# Mutating a minibinder against a cupin barrel protein

The target is a Cupin 2 conserved barrel domain-containing protein from Saitoella complicata.

Target sequence: MPGKSGLEPNTRFVTTHDSSGKSTFMKEGTVDVVPVGGGAALFALMWSTDTAKPDIVNDERDGGEASPQKNDGVLCRENGNTLRYIDFPPQSKGLMHRTDTLDYGIVLKGDIELELDNGEKKSMKSGDVAVQRGTNHAWNNNTGNWTRMAFVMIDAQPVPHDNDKFYFPSTAVAAVSSRSEYHMLYRVYLLATFTFA

Starting binder sequence: DLTKEDLKKLRKERKKELKKGQKEKEEESLEKLESEEQREDYKENYKGRKAWQLEQLDKMNDLYEKSTDAIKFFKKVNKMFAPLAI

Folding the sequences together gives this model.
């Protein structure tokens, strides 16, 4: 089965307030991983918000279940944040990309390589953290073992001088002036989008 | 402008190139693994990855062949690959 992690699931605990105002547990259980990109990575959504000052009293929705959609590719909601665990299969190469978010990426188990678009690479081990300020990067698992990371992604102000998305920089697309150039650009970015394809 | 026959040829060429890259990536990865257990785990996971990539290529080719607006097309492609942008 594609998308089965080699790592055991973790338990999620969610607390809230009872009618007397005392603290209590509202949820406890494992969170199923979901394959993304045909198993390029496996996601477990732990929580999400759609505001910077969430309602922790009256909003009774489970932010791990109420996420607008893990299937539509939304990693962080506008003005909100997400907490995910991501499992990286052995010998996986990440897609070089950026988002307009502040990301906290923490290695929970295994090893990962953080690669930046200037070619620099850093090895990270369990307990290491990367703070990413909307930068172009890729996560590479060059080992034979599964790696688990926790990610908090926080919606941030856009980077004003870097509008390029990894695979289709907006300036190149806007400069297309003929169908022949359109076909050429398609070929270039199609190959770049599929790792070693 | 490309003809229908040109588009058919390009679709076949792109699929061939993707399958070649998938084979090369798989072989390279297997050489770096240290145990049969790791190799079997990798092959099983990569099977799904390969199938997904071929499916996305077909979808991209369908969208490309029906669109003359580069900006609109590439916005759709960005959405298809957004889940991989971690």
């Amino acid at each position: 089965m594609p998308g089965k992690s080699g790592l055991e699931p973790n338990t999620r605990f969610v607390t809230t307030h009872d009618s007397s105002g005392k603290s209590t547990f509202m949820k406890e259980g494992t969170v199923d991983v979901v394959p993304v990109g045909g198993g390029a990575a496996l996601f477990a959504l732990m929580w999400s918000t759609d505001t910077a000052k969430p309602d922790i009293v009256n909003d009774e929705r489970d932010g791990g279940e109420a996420s607008p959609q893990k299937n539509d590719g939304v990693l962080c909601r506008e003005n909100g944040n997400t907490l995910r665990y991501i499992d990286f299969p052995p010998q996986s190469k990440g897609l070089m990309h950026r988002t307009d978010t502040l990301d906290y990426g923490i290695v929970l188990k295994g090893d990962i390589e953080l690669e930046l678009d200037n070619g620099e690479k850093k090895s990270m081990k369990s307990g290491d953290v990367a703070v990413q300020r909307g930068t172009n990067h890729a996560w590479n698992n060059n080992t034979g073992n599964w790696t688990r990371m926790a990610f908090v992604m926080i919606d941030a102000q856009p980077v004003p001088h870097d509008n390029d998305k990894f695979y289709f920089p907006s300036t190149a697309v806007a400069a297309v002036s003929s169908r022949s150039e359109y076909h050429m650009l398609y070929r270039v970015y199609l190959l770049a989008t599929f790792t070693f394809a | 402008d490309l003809t229908k026959e040109d588009l058919k040829k390009l679709r076949k060429e792109r699929k061939k190139e993707l399958k070649k890259g998938q084979k090369e990536k798989e072989e390279e990865s297997l050489e770096k693994l240290e145990s049969e257990e790791q190799r079997e785990d990798y092959k099983e996971n990569y099977k799904g990855r390969k199938a997904w990539q071929l499916e996305q290529l077909d979808k991209m080719n369908d969208l490309y062949e029906k669109s003359t607006d580069a900006i609109k097309f590439f916005k759709k492609v960005n959405k298809m690959f957004a889940p991989l942008a971690i």

The site combines a target helix bearing Y182, H183, Y186, R187, L190 and F194 with the barrel's strands and loops, including G37–G39 and G144–W146. The binder presents three helices, and its terminal I86 sits among target F43, W139 and F151.

None of these binders has been made or assayed; all structures and binding effects are predictions. Each step mutates the parent sequence, the best binder so far.

## 1. L2T+E17Y+A82K

Binder L2 rests on target H183, E17 forms a salt bridge with target R187, and A82 grazes target L75. The predicted verdict is strongly detrimental. No reliable pose emerges. Losing the salt bridge may contribute, but the three effects cannot be separated.

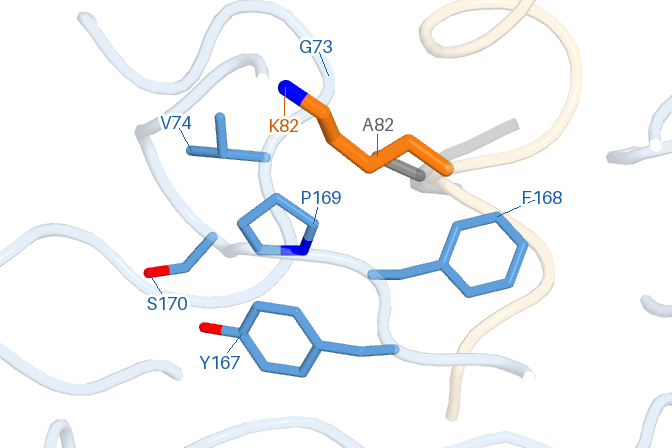
A82K near target G73, V74 and Y167, with the old side chain gray, the new one orange and target residues blue. The close-ups each come from a single predicted structure, whose polar contacts are dashed; the text follows the consensus of the predictions, so the two can differ.

## 2. Q38T

Binder Q38 lies against target G144 and hydrogen-bonds to its backbone. Given Q38T, the variant is expected to fall far short of the parent sequence. Its placement is uncertain; threonine, though polar, is probably too short to reach that backbone.

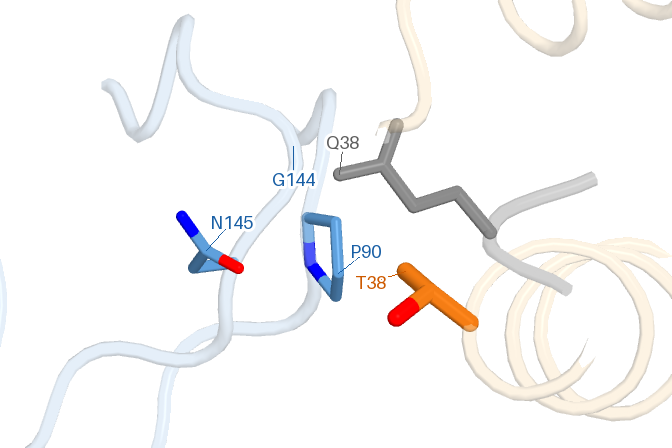
Q38T with target P90, G144 and N145.

## 3. F73M

Binder F73 packs against target Y182 and Y186. The modelled effect is a loss for binding. M73 makes no lasting contact, the pose shifts, and binder L18 and Q53 leave target F194. A flexible chain seems a poor substitute for a flat ring against these tyrosines.

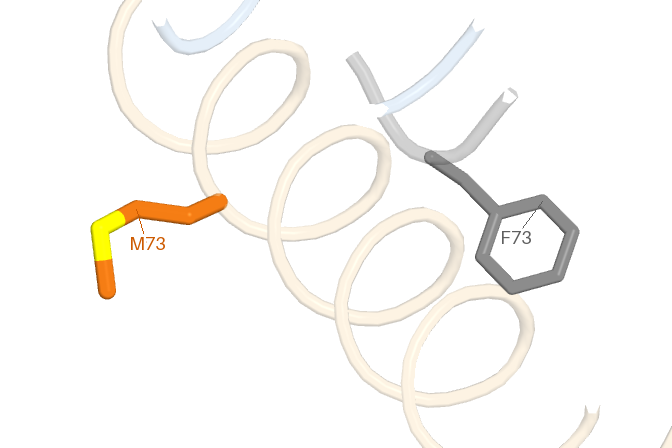
F73M, with the old binder overlaid on the new pose.

## 4. E17M+E44Q+W52L

Binder E17 pairs with target R187, E44 hydrogen-bonds to the backbone of target M1, and W52 covers target G37 and G38. Following these mutations, the binder is predicted to bind much less tightly. M17 and Q44 find no stable partners, while L52 meets target P2, P35 and G38 in a shifted pose. Binder Q38 and R49 lose their hydrogen bonds to target G144 and G37, so the cost may be spread widely.

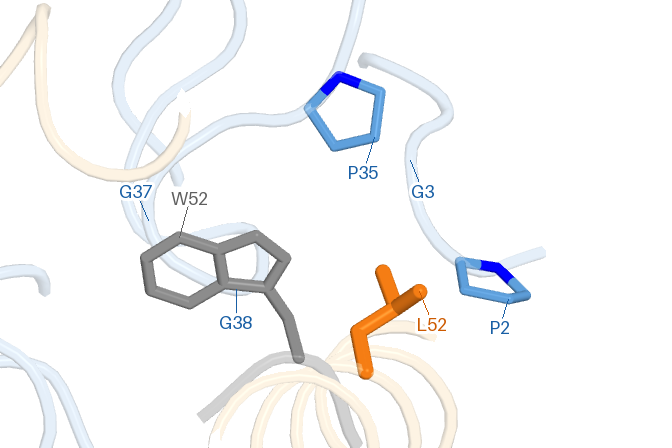
W52L with target P2, P35, G37 and G38.

## 5. Q38M+R49P+A70M

Binder Q38 and R49 hydrogen-bond to the target backbone at G144 and G37–G38, respectively, and A70 touches target Y182. The computed verdict is severely detrimental. The model cannot place the variant with confidence. Methionine lacks glutamine's amide and proline disrupts helices, so either could be responsible.

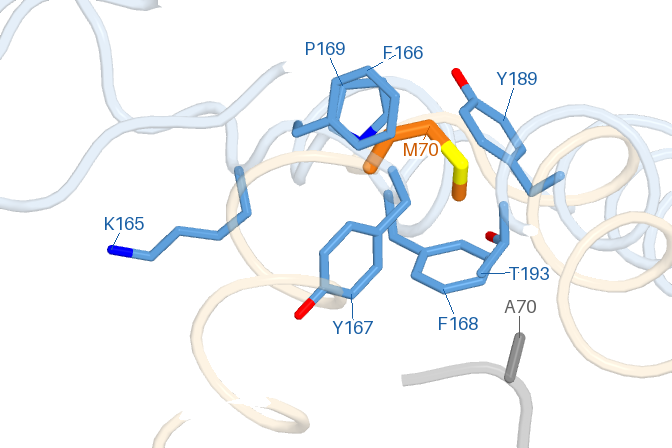
A70M on the parent pose, near target F166, F168 and Y189.

## 6. R49L

Binder R49 also packs on target A40, beside its bonds to G37 and G38. Given R49L alone, the variant is expected to trail the parent sequence badly. No dependable pose results. Exposed loop backbone probably needs a long hydrogen-bond donor, which neither leucine nor proline supplies.

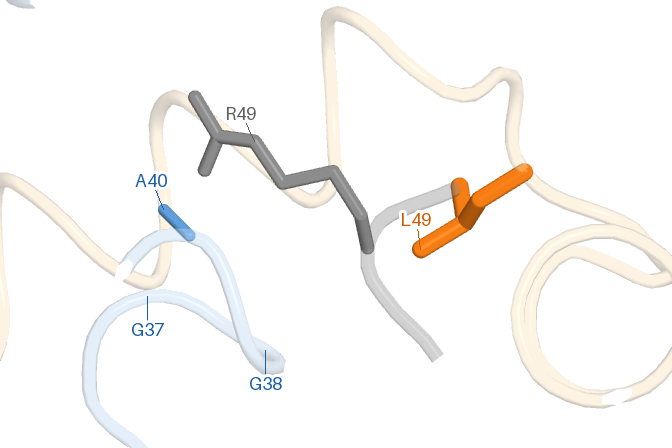
R49L on the parent pose, with target G37, G38 and A40.

## 7. Q38F

This mutation puts a ring in place of the binder amide bonded to target G144. It is predicted to be a large loss for binding. The complex is left undefined, as with threonine and methionine, suggesting that this position needs both reach and polarity.

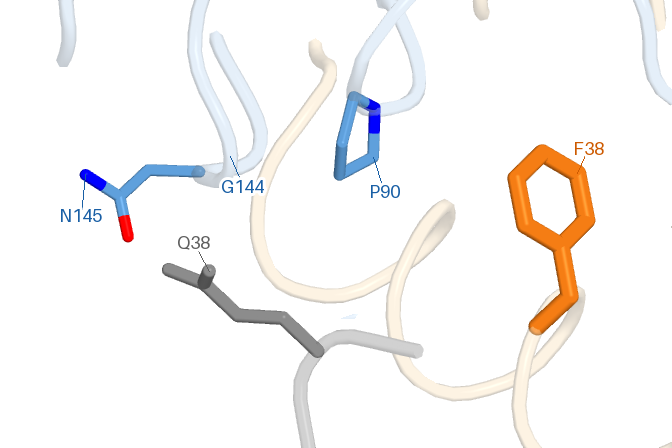
Q38F on the parent pose, with target P90, G144 and N145.

## 8. F73P+F81H+L84I

Binder F73 contacts target Y182 and Y186, F81 contacts target T193 and F194, and L84 contacts target V36 and G37. Following these mutations, modelled binding is far weaker. No trustworthy pose is found. The third helix has several hydrophobic contacts altered and gains a proline, so the cause is ambiguous.

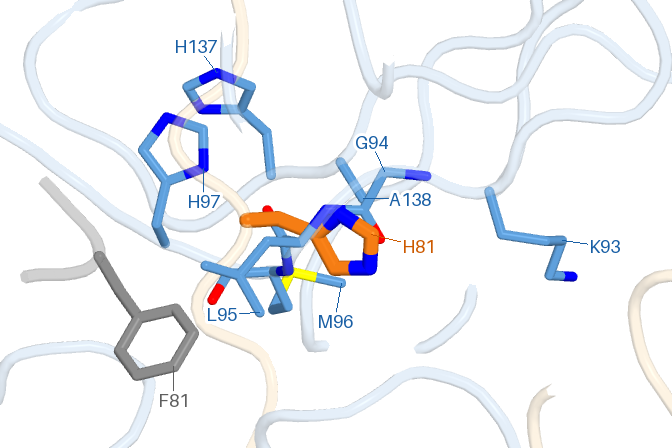
F81H on the parent pose, near target L95, M96 and H97.

## 9. F81R

Binder F81, lying on target T193 and F194, now changes alone. The predicted verdict is detrimental. R81 only brushes target M96, and binder F74 loses target Y182. A charged group probably suits this largely nonpolar patch poorly.

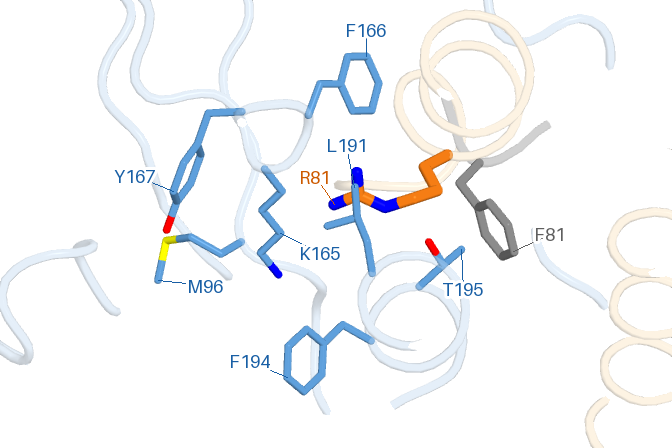
F81R with target M96, F166 and F194.

## 10. G21A

Binder G21, in the first helix, makes only glancing contact with target F196. Given G21A, the variant is expected to surpass the parent sequence. A21 packs against target F194, although binder Q53 and M60 lose that residue and L57 loses target L190. The methyl group plausibly adds nonpolar contact and steadies the helix. G21A is carried forward.

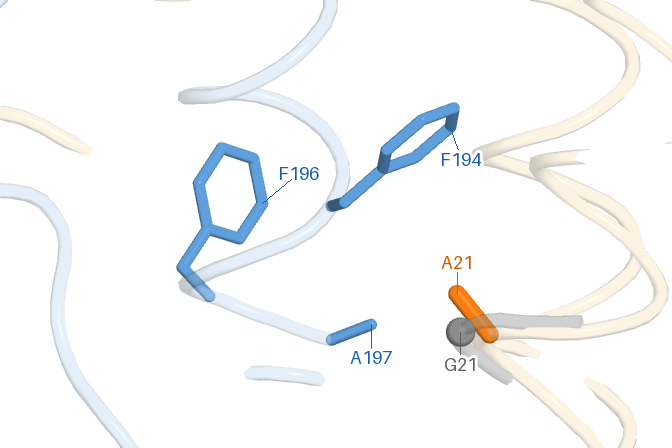
G21A with target F194, F196 and A197.

## 11. D69L

Binder D69 lies in the loop before the third helix, without a persistent target contact. The computed effect is a major loss for binding. No credible pose remains, which the contacts do not explain. Aspartate may cap the start of the helix, a role leucine cannot fill.

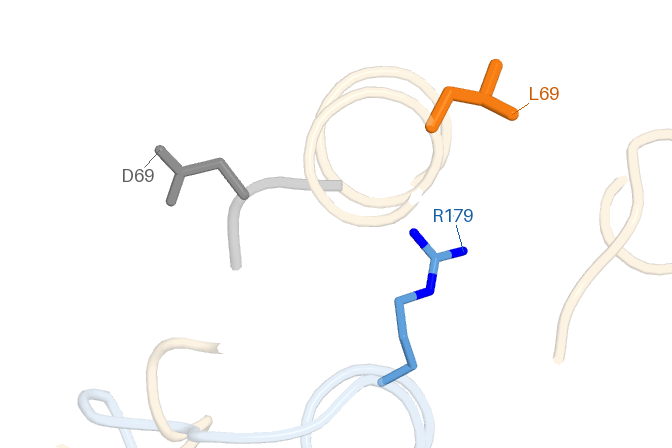
D69L on the parent pose, near target R179.

## 12. A82G+P83V+L84I

In the current parent sequence, A82 touches target G73 and Y167, P83 skims target V36, F43, G73 and L75, and L84 packs on target V36, G37, A40 and F196. Following these mutations, predicted binding is much weaker. The pose is unresolved. Added flexibility and β-branching might together misdirect the binder's tail.

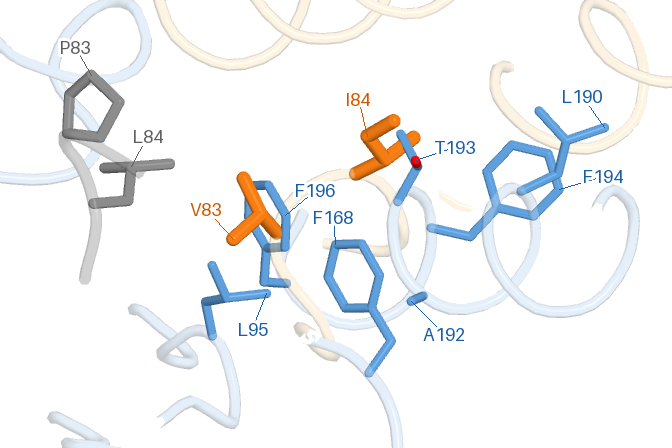
P83V+L84I on the parent pose, near target L95, F194 and F196.

## 13. L84D

Binder L84 occupies the nonpolar patch around target V36, A40 and F196. The modelled verdict is highly detrimental. The pose moves, leaving D84 at the fringe of target G73–L75, and binder A85 and I86 lose target H97 and F43, respectively. The cost of burying a carboxylate probably displaces the tail.

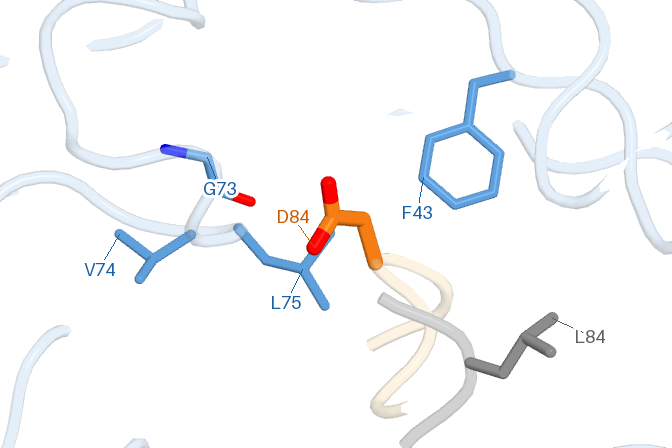
L84D with target F43, G73, V74 and L75, the old binder overlaid on the new pose.

## 14. F81P

Binder F81 now sits against target F168 and F196. Given F81P, the variant is expected to fall well below the parent sequence. It adopts another pose, in which P81 has no steady partner. Proline removes the aromatic surface and probably distorts the helix too.

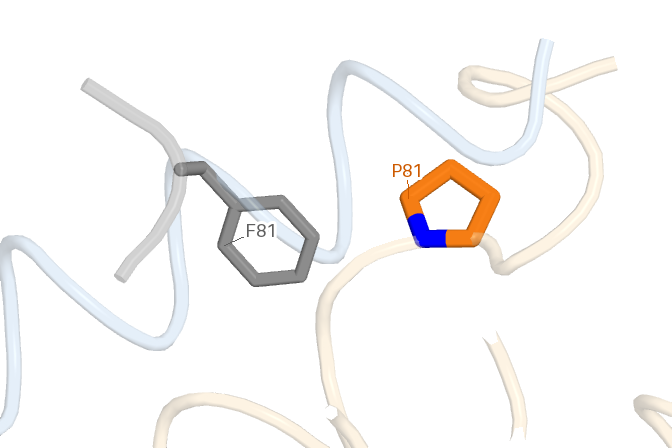
F81P, with the old binder overlaid on the new pose.

## 15. S67G+A70D+L84F

Binder S67 has no regular partner, A70 touches target V176, and L84 lies on target V36, G37, A40 and F196. The combination is predicted to be a loss for binding. G67 grazes target Y182 and D70 packs against it. F84 keeps leucine's partners except V36, while binder F81 trades target F196 for Y189. The larger ring may crowd its neighbour, but no mutation is isolated.

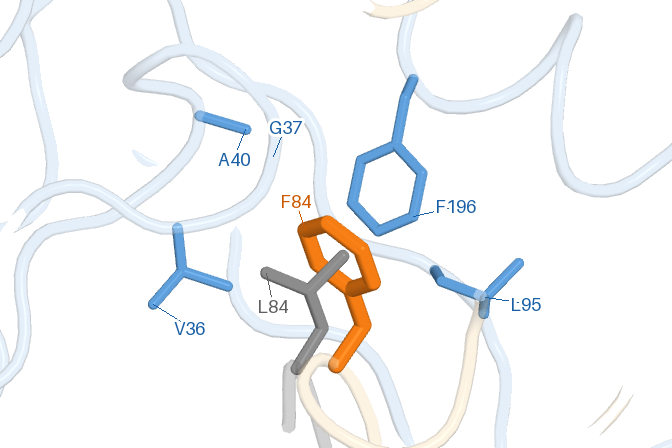
L84F with target V36, G37, A40 and F196.

## 16. E17R+N61P+Y64W

Here binder E17 lightly touches target F194, N61 has no consistent contact, and Y64 rests on target Y186. Following these mutations, the binder is expected to hold far less tightly. It finds no convincing pose. A proline within the second helix is one suspect; positive charge near target R187 and tryptophan's bulk are others.

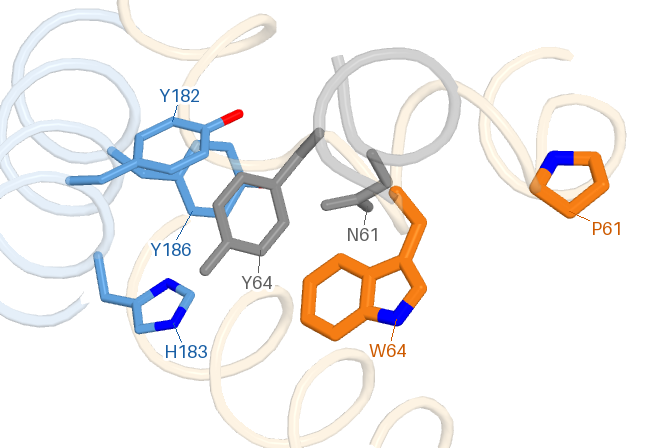
N61P+Y64W on the parent pose, with target Y182, H183 and Y186.

## 17. R14D+Y64L+I71K

Binder R14 packs on target L190 and Y64 on target Y186, while I71 has no stable contact. The computed verdict is beneficial. D14 hydrogen-bonds to target H183 and forms a salt bridge with R187. L64 nestles among target R179, Y182, H183 and Y186, and K71 just reaches target V173. Binder L2 gains target R179 and S180, though M60 and F81 each lose a contact. Complementary charge and a closer fit are plausible reasons, but the credit is shared. All three mutations are carried forward.

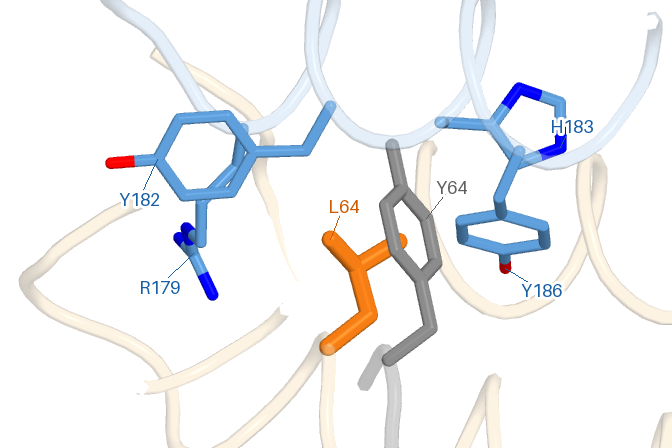
Y64L with target R179, Y182, H183 and Y186.

## 18. F73P

Binder F73 still lies against target Y182 and Y186. Given F73P, the variant is expected to fall far behind the parent sequence. P73 makes no lasting contact, and binder L2 and D14 lose their packing on target R179 and H183, respectively. As with methionine, the ring is probably missed, and proline may also strain the helix.

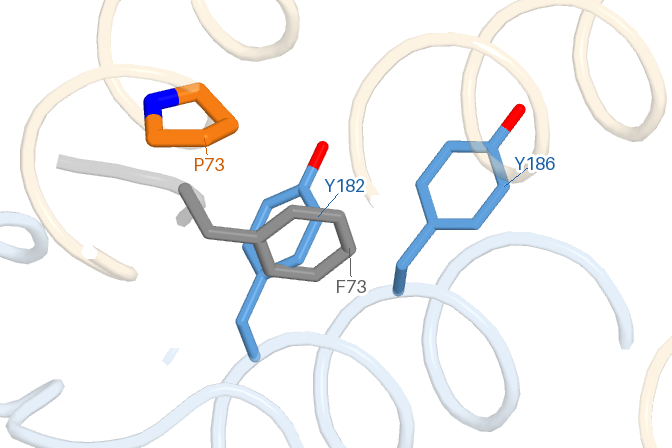
F73P with target Y182 and Y186.

## What the predictions favor

The best design, from step 17, carries R14D+G21A+Y64L+I71K. It has a confidently modelled interface and is predicted to bind far better than the start.

Final binder sequence: DLTKEDLKKLRKEDKKELKKAQKEKEEESLEKLESEEQREDYKENYKGRKAWQLEQLDKMNDLLEKSTDAKKFFKKVNKMFAPLAI

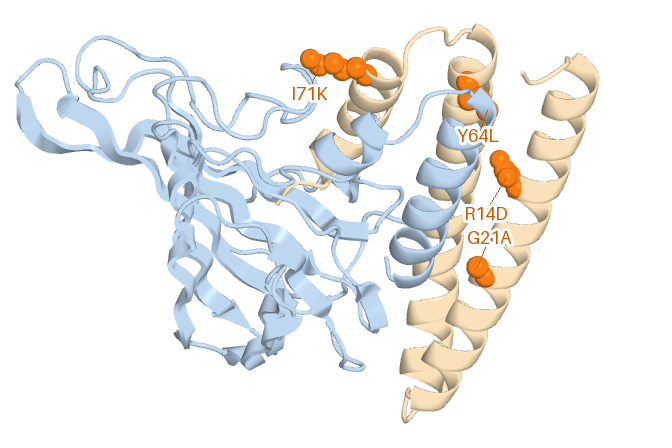
The final complex, with the target pale blue, the binder pale orange and the mutated side chains as orange spheres.

Against the target's loops, the predictions favor long polar side chains: binder Q38 at target G144 and N145, and R49 along target G38–A40. Against its nonpolar surfaces they favor binder F73 on target Y182 and Y186, F81 on target F166, L190 and F194, and L84 on target V36 and G37. Binder F74 and I86 also pack extensively, though neither is varied here.

Along the target helix, alanine is preferred to glycine at binder position 21. Binder D14 and E17 pair with target R187, and L64 fits between target Y182 and Y186, although D14 and L64 are supported only jointly with K71.

The predictions argue against prolines introduced into the helices, charge at binder positions 81 and 84, and nonpolar replacements for Q38, R49 or D69, even though D69 has no steady contact with the target.